# Substitutions in a nanobody directed at janus-B

The binder covered a surface of the *Drosophila melanogaster* sex-regulated protein janus-B made up of a helix bearing hydrophobic and acidic side chains, the loop leading into it, and parts of neighbouring loops and strands. All structures and effects on binding described here were computed, and none was tested experimentally.

Target sequence: MKMFKSLRLLPHIVSPFQKCYSTDLISLVGVPRVKITKGQNRYLLVNIHTHGFTKYGRVIVRGADVDNHLAVFDSILEELEPEGICAKILGGGRILNEAENKKIKIYGTSRTFGGADHTRTRNILQAWTTYKDFKITVKQ

Starting nanobody (VHH): QLQLVESGGGLVQAGGSLRLSCTASGSIYIMGWFRQGPGKEREFVAYIRWSSGSTYYADSVKGRFTISRDNAKNTLYLQMNSLKSEDTAVYYCAAVSGPYSDDDVWGKGTRVTVSS

Backbone model:
Amino acid sequence: MKMFKSLRLLPHIVSPFQKCYSTDLISLVGVPRVKITKGQNRYLLVNIHTHGFTKYGRVIVRGADVDNHLAVFDSILEELEPEGICAKILGGGRILNEAENKKIKIYGTSRTFGGADHTRTRNILQAWTTYKDFKITVKQ
Amino acid sequence: QLQLVESGGGLVQAGGSLRLSCTASGSIYIMGWFRQGPGKEREFVAYIRWSSGSTYYADSVKGRFTISRDNAKNTLYLQMNSLKSEDTAVYYCAAVSGPYSDDDVWGKGTRVTVSS
């Protein structure tokens, strides 16, 4: 018998939520905590977690140079769907990333998803290696 | 001009089923369902990527709700089964016609009331 570690070989786990119940094959730690672009971003603050069970959730920041938050959401699903990771949108806003000046401004809201806690977004960005020495400000 | 019209709301007993429809009058890139319960903020329910047909659900509705589309009728559906009192809300469909369209478009909403 082949000796290997796989969720596909756990026949005793029967769940009506089998589609999202694959966390042993996927590390939430492997999902980058921050993805934003240079310049103007519409962004979403997202709680990612194992299916139906939020005990080990992580909060991530996702931004893109698009003109609506549904497009940002679509890109998040494209990233997470193949990994079987479930997500809850915590709100959105805008990020102006003046990378050449090492400045980030976080502001605004999402008409689609409501306003995010921008202080939480700032703390996540400030802890990220790329932005740790940036001046990151929050406006309302 | 993209316009959205929801229908299919009503009064239903807990454990019952209801099907919502949303017809669009234009090109769709992304379309989904949101809801707002009494005294609550609006929340995401279900989503479909129009090009691929891929779907995604809020945890609170997984296994009970099914989103689907009919491309020929340019219509989005939400089949709601095993309804609970906490599903009581005004349900809105929302869509955008592309990643660079300025704003998502919303319907006027359709009310769903789940009595126990």

Residues were numbered sequentially along each chain, not by an antibody scheme. Each design was compared with the baseline, the best sequence up to that point.

## The interface rim and the floor beneath CDR3

Design 1 introduced S54K in CDR2, where binder Ser54 had no persistent contact with the target. The substitution was predicted to strengthen binding and entered the baseline. Lys54 also lacked a stable partner, although binder Asp59 gained a hydrogen bond to target His51. Longer-range attraction to the acidic helix may have helped, but the direct contacts did not establish a cause.

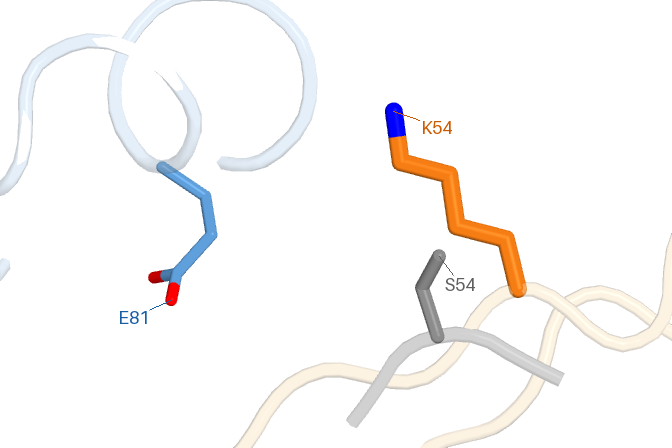
S54K near target Glu81, with the old side chain in gray, the new one in orange and the target in blue. Dashes in these pictures mark polar contacts in a single prediction; only those that persist from model to model count as bonds in the text.

In design 2, A95M replaced binder Ala95, which only grazed target Leu70. Predicted binding was essentially unchanged, and alanine was retained. The longer methionine made no more of that contact. Elsewhere, binder Lys54 gained salt bridges to target Glu78 and Glu81, while binder Phe34 lost its packing against target Leu70.

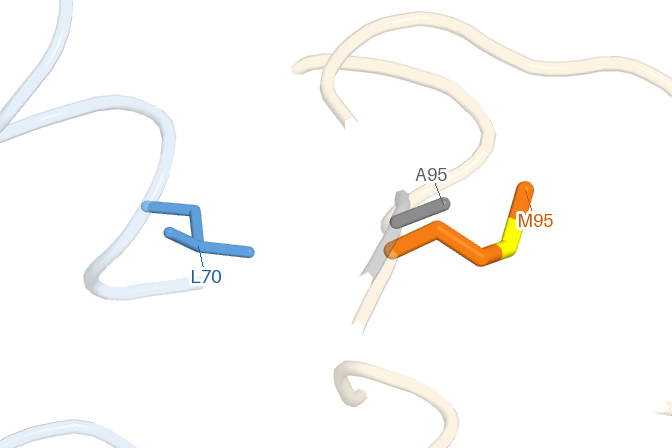
A95M beside target Leu70.

## CDR3 and the target's acidic loop

Design 3 combined Y100R and D104P. Binder Tyr100 had rested against target Val66 and Asp67, while binder Asp104 had contacted target Leu70 and hydrogen-bonded to Thr112. Together the substitutions were predicted to strengthen binding, and both were carried forward. Arg100 formed salt bridges with target Asp65 and Asp67, lying against Asp65 and donating a hydrogen bond to its backbone. Pro104 sat against target Leu70 and Thr112. A cation plausibly suited the acidic loop, and a nonpolar ring the leucine, but this design could not separate their contributions.

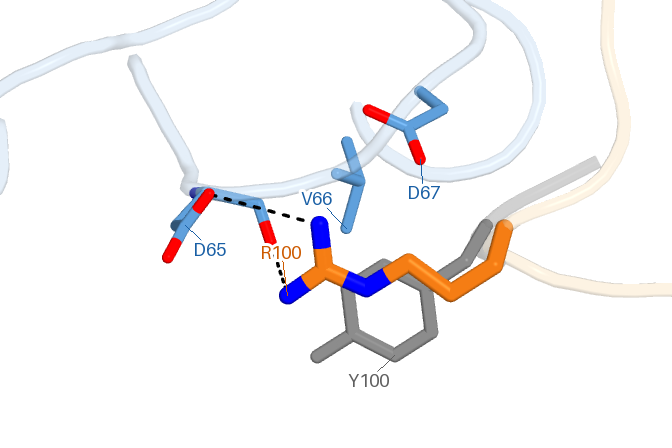
Y100R with target Asp65, Val66 and Asp67.

Design 4 carried R100S, removing the binder arginine that bridged target Asp65 and Asp67. This was predicted to weaken binding, so Arg100 stayed. Serine made only marginal contact with target Asp67 and Asn68, probably being too short to engage the carboxylates.

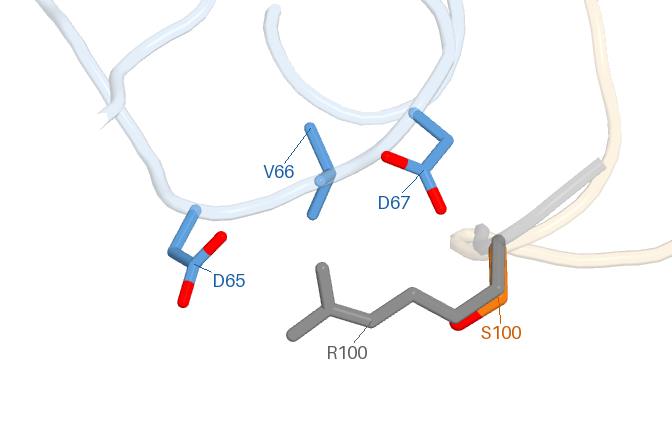
R100S with target Asp65, Val66 and Asp67.

V96T and P99S were paired in design 5. Binder Val96 had packed against target Asn68 and Leu70, and binder Pro99 had shared a main-chain hydrogen bond with target Asp67. The pair was predicted to weaken binding greatly and was discarded. Ser99 preserved the hydrogen bond, whereas Thr96 kept only the Leu70 contact; binder Phe34 also lost contact with target Leu70. Added polarity beside the leucine or a more flexible loop could each have been responsible.

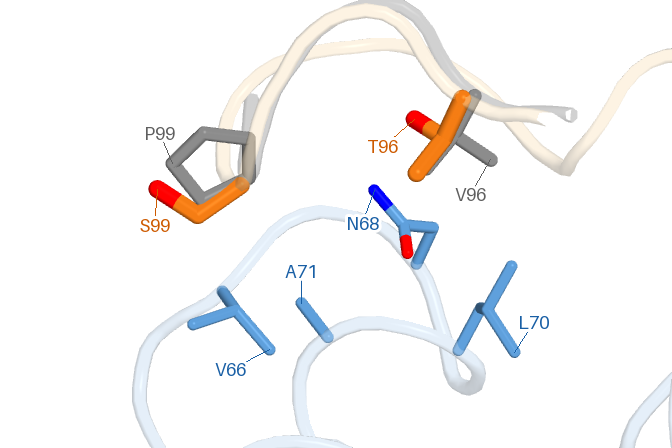
V96T and P99S with target Val66, Asn68, Leu70 and Ala71.

## The target helix and its margins

Design 6 made the substitution Y56H, at a binder tyrosine that lay against target Leu77 and Glu81. It had little effect on predicted binding, and the baseline stood. His56 preserved both contacts and added a hydrogen bond to Glu81, suggesting that either ring could cover this end of the helix and that the extra bond brought no net benefit.

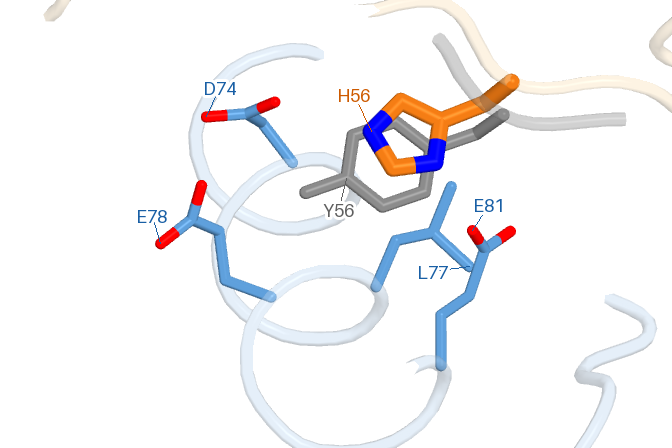
Y56H with target Asp74, Leu77, Glu78 and Glu81.

In design 7, G98S added a side chain to binder Gly98, whose backbone hydrogen-bonded to target Asn68. A slight strengthening of binding was predicted, and Ser98 joined the baseline. The same backbone bond persisted, so the contacts did not explain the gain. Serine may have modestly restricted the loop's flexibility.

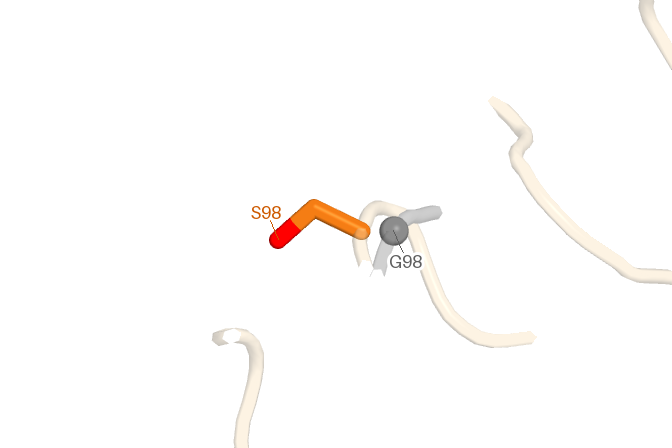
G98S, with no target residue near enough to be drawn.

Design 8 combined I30H and V96S. Binder Ile30 had contacted target Leu70 and Asp74, and binder Val96 had contacted target Asn68 and Leu70. Binding was predicted to weaken sharply, and neither substitution was kept. His30 retained the isoleucine's partners and also reached target Ala71, but Ser96 scarcely met Asn68 or Leu70. Both changes put polar groups in place of hydrocarbon around the leucine, a likely cost that this design alone could not apportion.

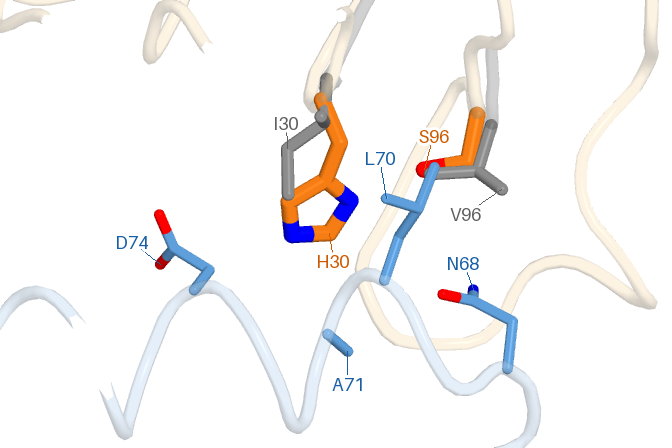
I30H and V96S with target Asn68, Leu70, Ala71 and Asp74.

Design 9 introduced S52D at binder Ser52, which had no lasting target contact. Predicted binding remained about the same, and serine was retained. Asp52 likewise found no partner, although contacts shifted around binder Tyr56 and Asp59. The position was probably too far from the target for the charge to matter much.

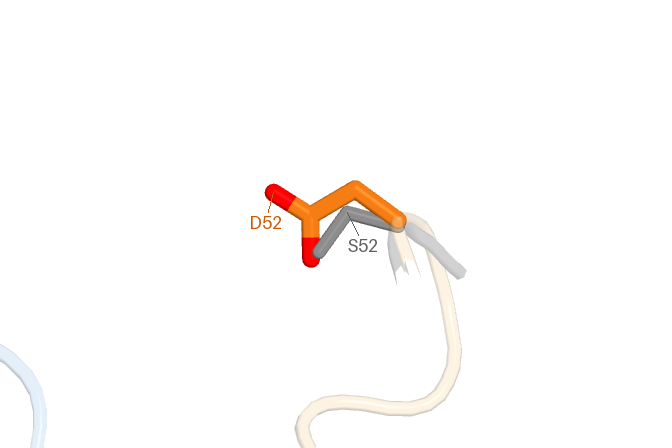
S52D, with no target residue near enough to be drawn.

Y47K, in design 10, replaced a binder tyrosine that lay across target Phe73, Asp74 and Leu77 and hydrogen-bonded to Asp74. No appreciable change in binding was predicted, so Tyr47 remained. Lys47 contacted the same residues and formed a salt bridge with Asp74, its aliphatic stem apparently standing in for the ring. Loss of the salt bridge between binder Arg49 and target Glu78 may have offset any gain.

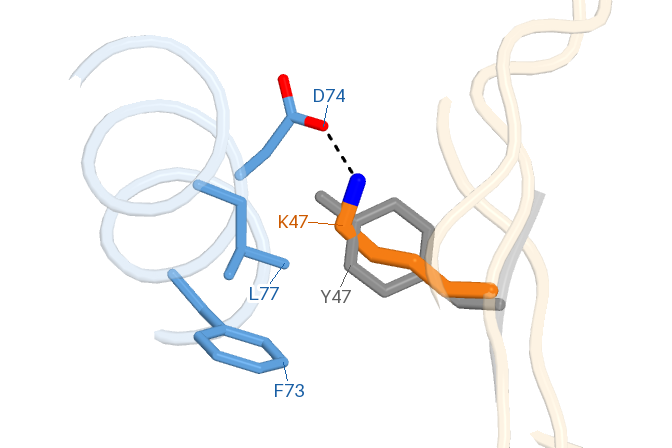
Y47K with target Phe73, Asp74 and Leu77.

## The junction of loop and helix

Design 11 combined P99S and R100W. The backbone of binder Pro99 had hydrogen-bonded to target Asp67 and Asn68, and binder Arg100 had paired with target Asp65 and Asp67. These substitutions were predicted to weaken binding severely and were dropped. The binder could not be placed reliably, leaving no new contacts to interpret. Loss of proline's rigidity, loss of the charge and the bulk of tryptophan were all possible causes.

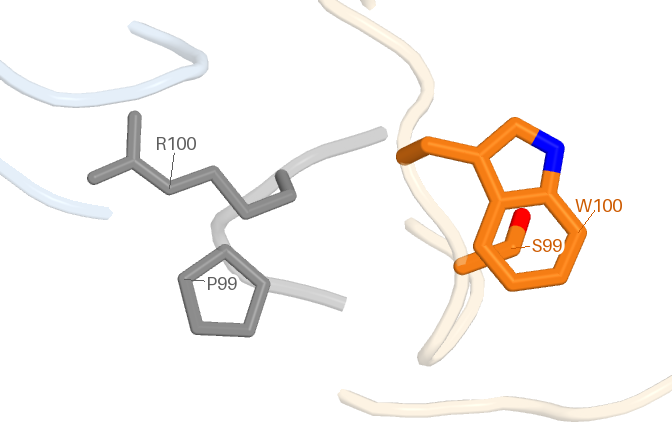
P99S and R100W, with the previous binder superposed on the new pose and no target residue near enough to be drawn.

In design 12, R49Y accompanied V96N. Binder Arg49 had formed salt bridges with target Asp74 and Glu78, while binder Val96 had rested on target Asn68 and Leu70. A large weakening of binding was predicted, and the baseline was unchanged. The modelled arrangement was too uncertain to assign contacts. Removing a cation from the acidic helix and putting an amide beside the leucine could both have contributed.

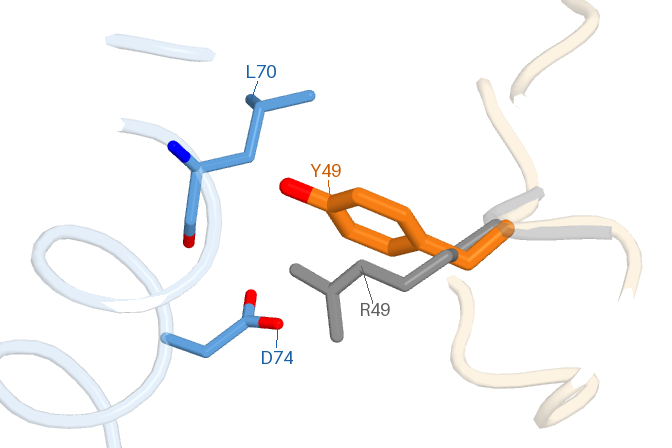
R49Y with target Leu70 and Asp74, the previous binder superposed on the new pose.

Design 13 carried P99D and S101L. Both original binder residues had hydrogen-bonded through their backbones to target Asn68, and Pro99 also to target Asp67. The combination was predicted to weaken binding markedly and was not adopted. No dependable pose emerged. Aspartate might have been repelled by the acidic loop, or either substitution might have distorted the CDR3 backbone.

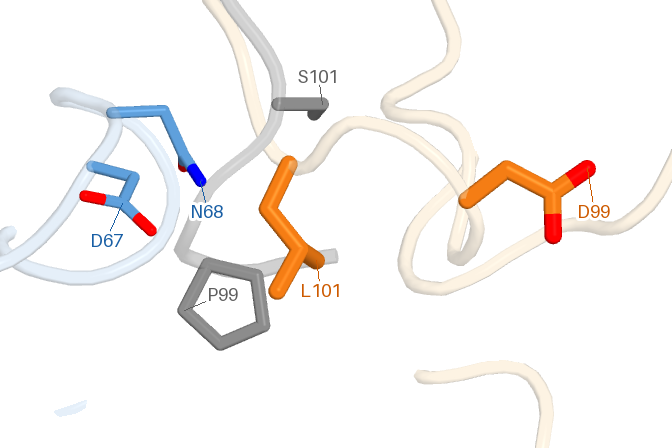
P99D and S101L with target Asp67 and Asn68, the previous binder superposed on the new pose.

Design 14 applied R100H to the binder arginine that engaged target Asp65 and Asp67. Predicted binding was comparable to that of the baseline, which kept arginine. His100 gave up the salt bridges but hydrogen-bonded to Asp67, and binder Tyr29 gained a hydrogen bond to target Asp74. Set beside R100S, this suggested that a side chain able to bond with the acidic loop could suffice, although the gains elsewhere may also have compensated.

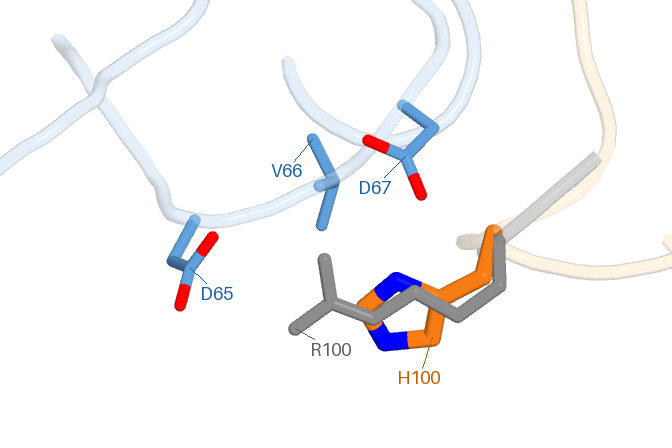
R100H with target Asp65, Val66 and Asp67.

In design 15, V96Q alone replaced the binder valine seated against target Asn68 and Leu70. It was predicted to weaken binding greatly and was rejected. The complex could not be modelled with confidence, so it remained an inference that glutamine was too long or too polar for this site.

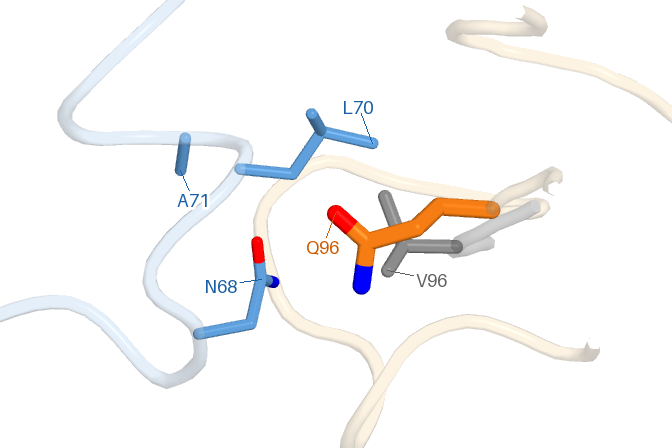
V96Q with target Asn68, Leu70 and Ala71.

Design 16 made V96S on its own, at the same contact with target Asn68 and Leu70. Binding was again predicted to weaken greatly, and valine stayed. Ser96 hydrogen-bonded to Asn68 but no longer packed against Leu70, and binder Phe34 lost contact with target Leu70 and Phe113. The new bond apparently could not replace the hydrophobic packing. This substitution could thus have accounted for the outcome of design 8, leaving the effect of I30H unresolved.

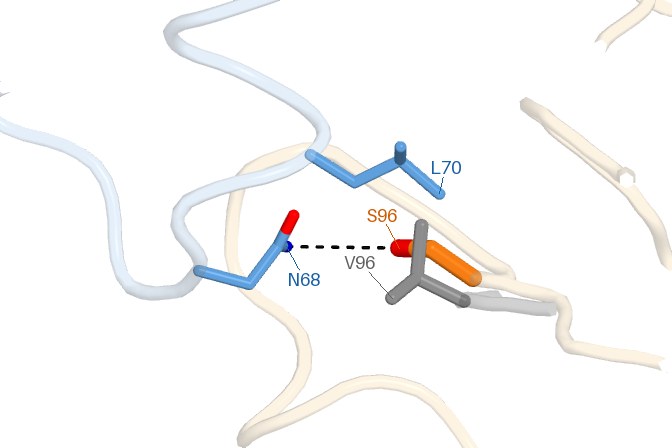
V96S with target Asn68 and Leu70.

I30V, in design 17, shortened the binder isoleucine that touched target Leu70 and Asp74. The change was predicted to weaken binding and was not retained. Val30 kept both partners, but binder Tyr47 lost contact with target Phe73, and binder Tyr56 with target Glu78 and Glu81. Isoleucine's extra carbon may have helped to seat the binder along the helix.

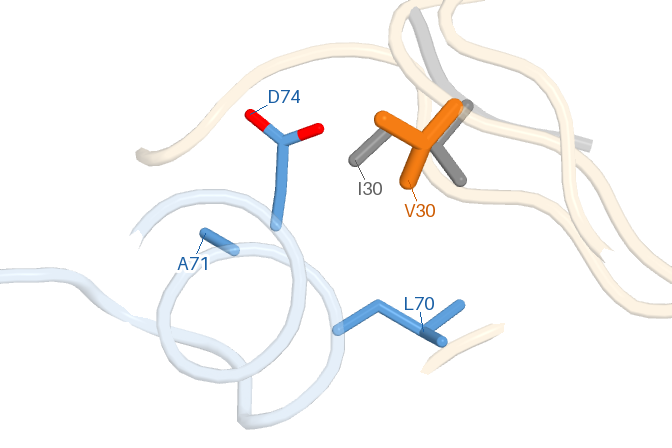
I30V with target Leu70, Ala71 and Asp74.

## Charged contacts on either side of CDR3

Design 18 used R100Y to restore the starting tyrosine in place of the binder arginine paired with target Asp65 and Asp67. The reversion was predicted to weaken binding, so arginine was kept. Tyr100 again lay against target Val66 and Asp67, without hydrogen bonds or salt bridges to them. Because Pro104 was still present, this supported a contribution from Arg100 itself in design 3, probably through its polar contacts. D104P was never examined alone.

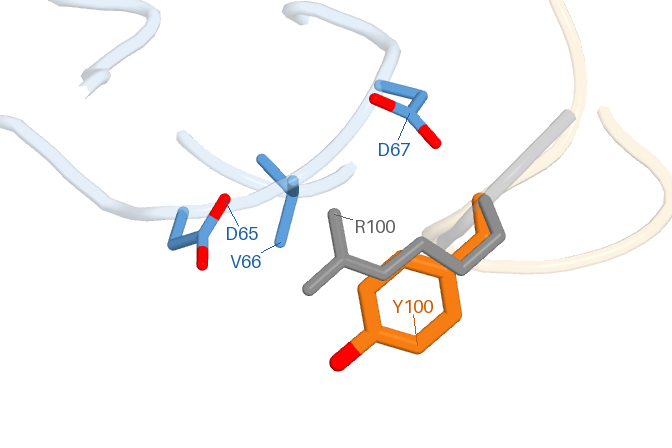
R100Y with target Asp65, Val66 and Asp67.

Design 19 introduced D103S at binder Asp103, which had packed against target Arg111 and formed a salt bridge with it. Binding was predicted to weaken sharply, and the substitution was discarded. Ser103 lost Arg111 and only brushed target Asp67, while binder Phe34 parted from target Leu70 and Phe113. The salt bridge probably anchored this side of CDR3 and supported the adjacent packing.

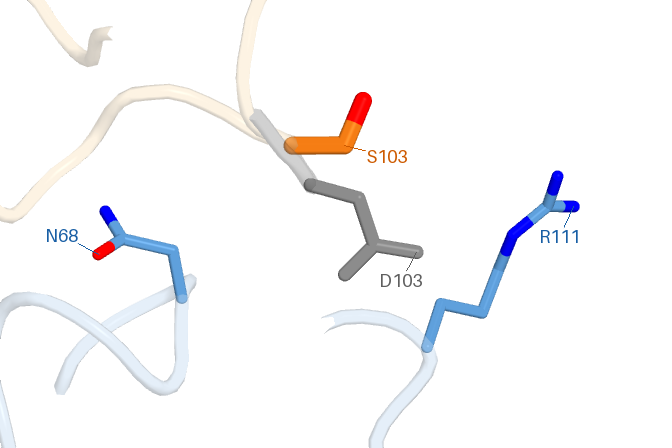
D103S with target Asn68 and Arg111.

## The interface as a whole

The best sequence was that of design 7, carrying S54K, G98S, Y100R and D104P. Together these were predicted to strengthen binding greatly relative to the starting nanobody, and the interface was modelled with moderate confidence.

Final nanobody: QLQLVESGGGLVQAGGSLRLSCTASGSIYIMGWFRQGPGKEREFVAYIRWSSGKTYYADSVKGRFTISRDNAKNTLYLQMNSLKSEDTAVYYCAAVSSPRSDDPVWGKGTRVTVSS

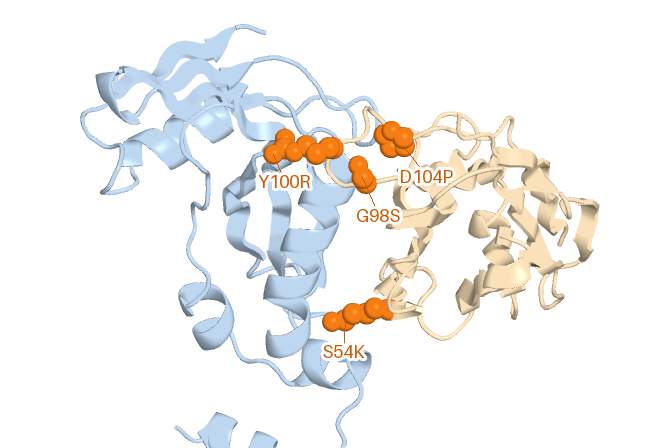
The final complex, with the target in pale blue, the binder in pale orange and the side chains of S54K, G98S, Y100R and D104P as orange spheres.

The predictions favored a hydrophobic enclosure for target Leu70, supplied by binder Ile30, Phe34, Val96 and Pro104. Valine was preferred at position 96 to every polar replacement tried, and isoleucine to valine at position 30. On either side, they favored aspartate at binder position 103, facing target Arg111, and a side chain at position 100 able to bond with the acidic loop, with arginine and histidine performing similarly. The backbone of binder Ser98, Pro99 and Ser101 engaged target Asp67 and Asn68.

Along the helix, binder Tyr47 and Tyr56 covered target Phe73 and Leu77, while binder Arg49 and Lys54 met the acidic side chains. Lysine at 47 and histidine at 56, which preserved the packing, were tolerated. The changes to avoid, on these predictions, were polar residues at binder position 96, serine or tyrosine at 100, and loss of the carboxylate at 103. Replacing binder Pro99, Arg49 or Ser101 also warranted caution, although each was changed only alongside another residue.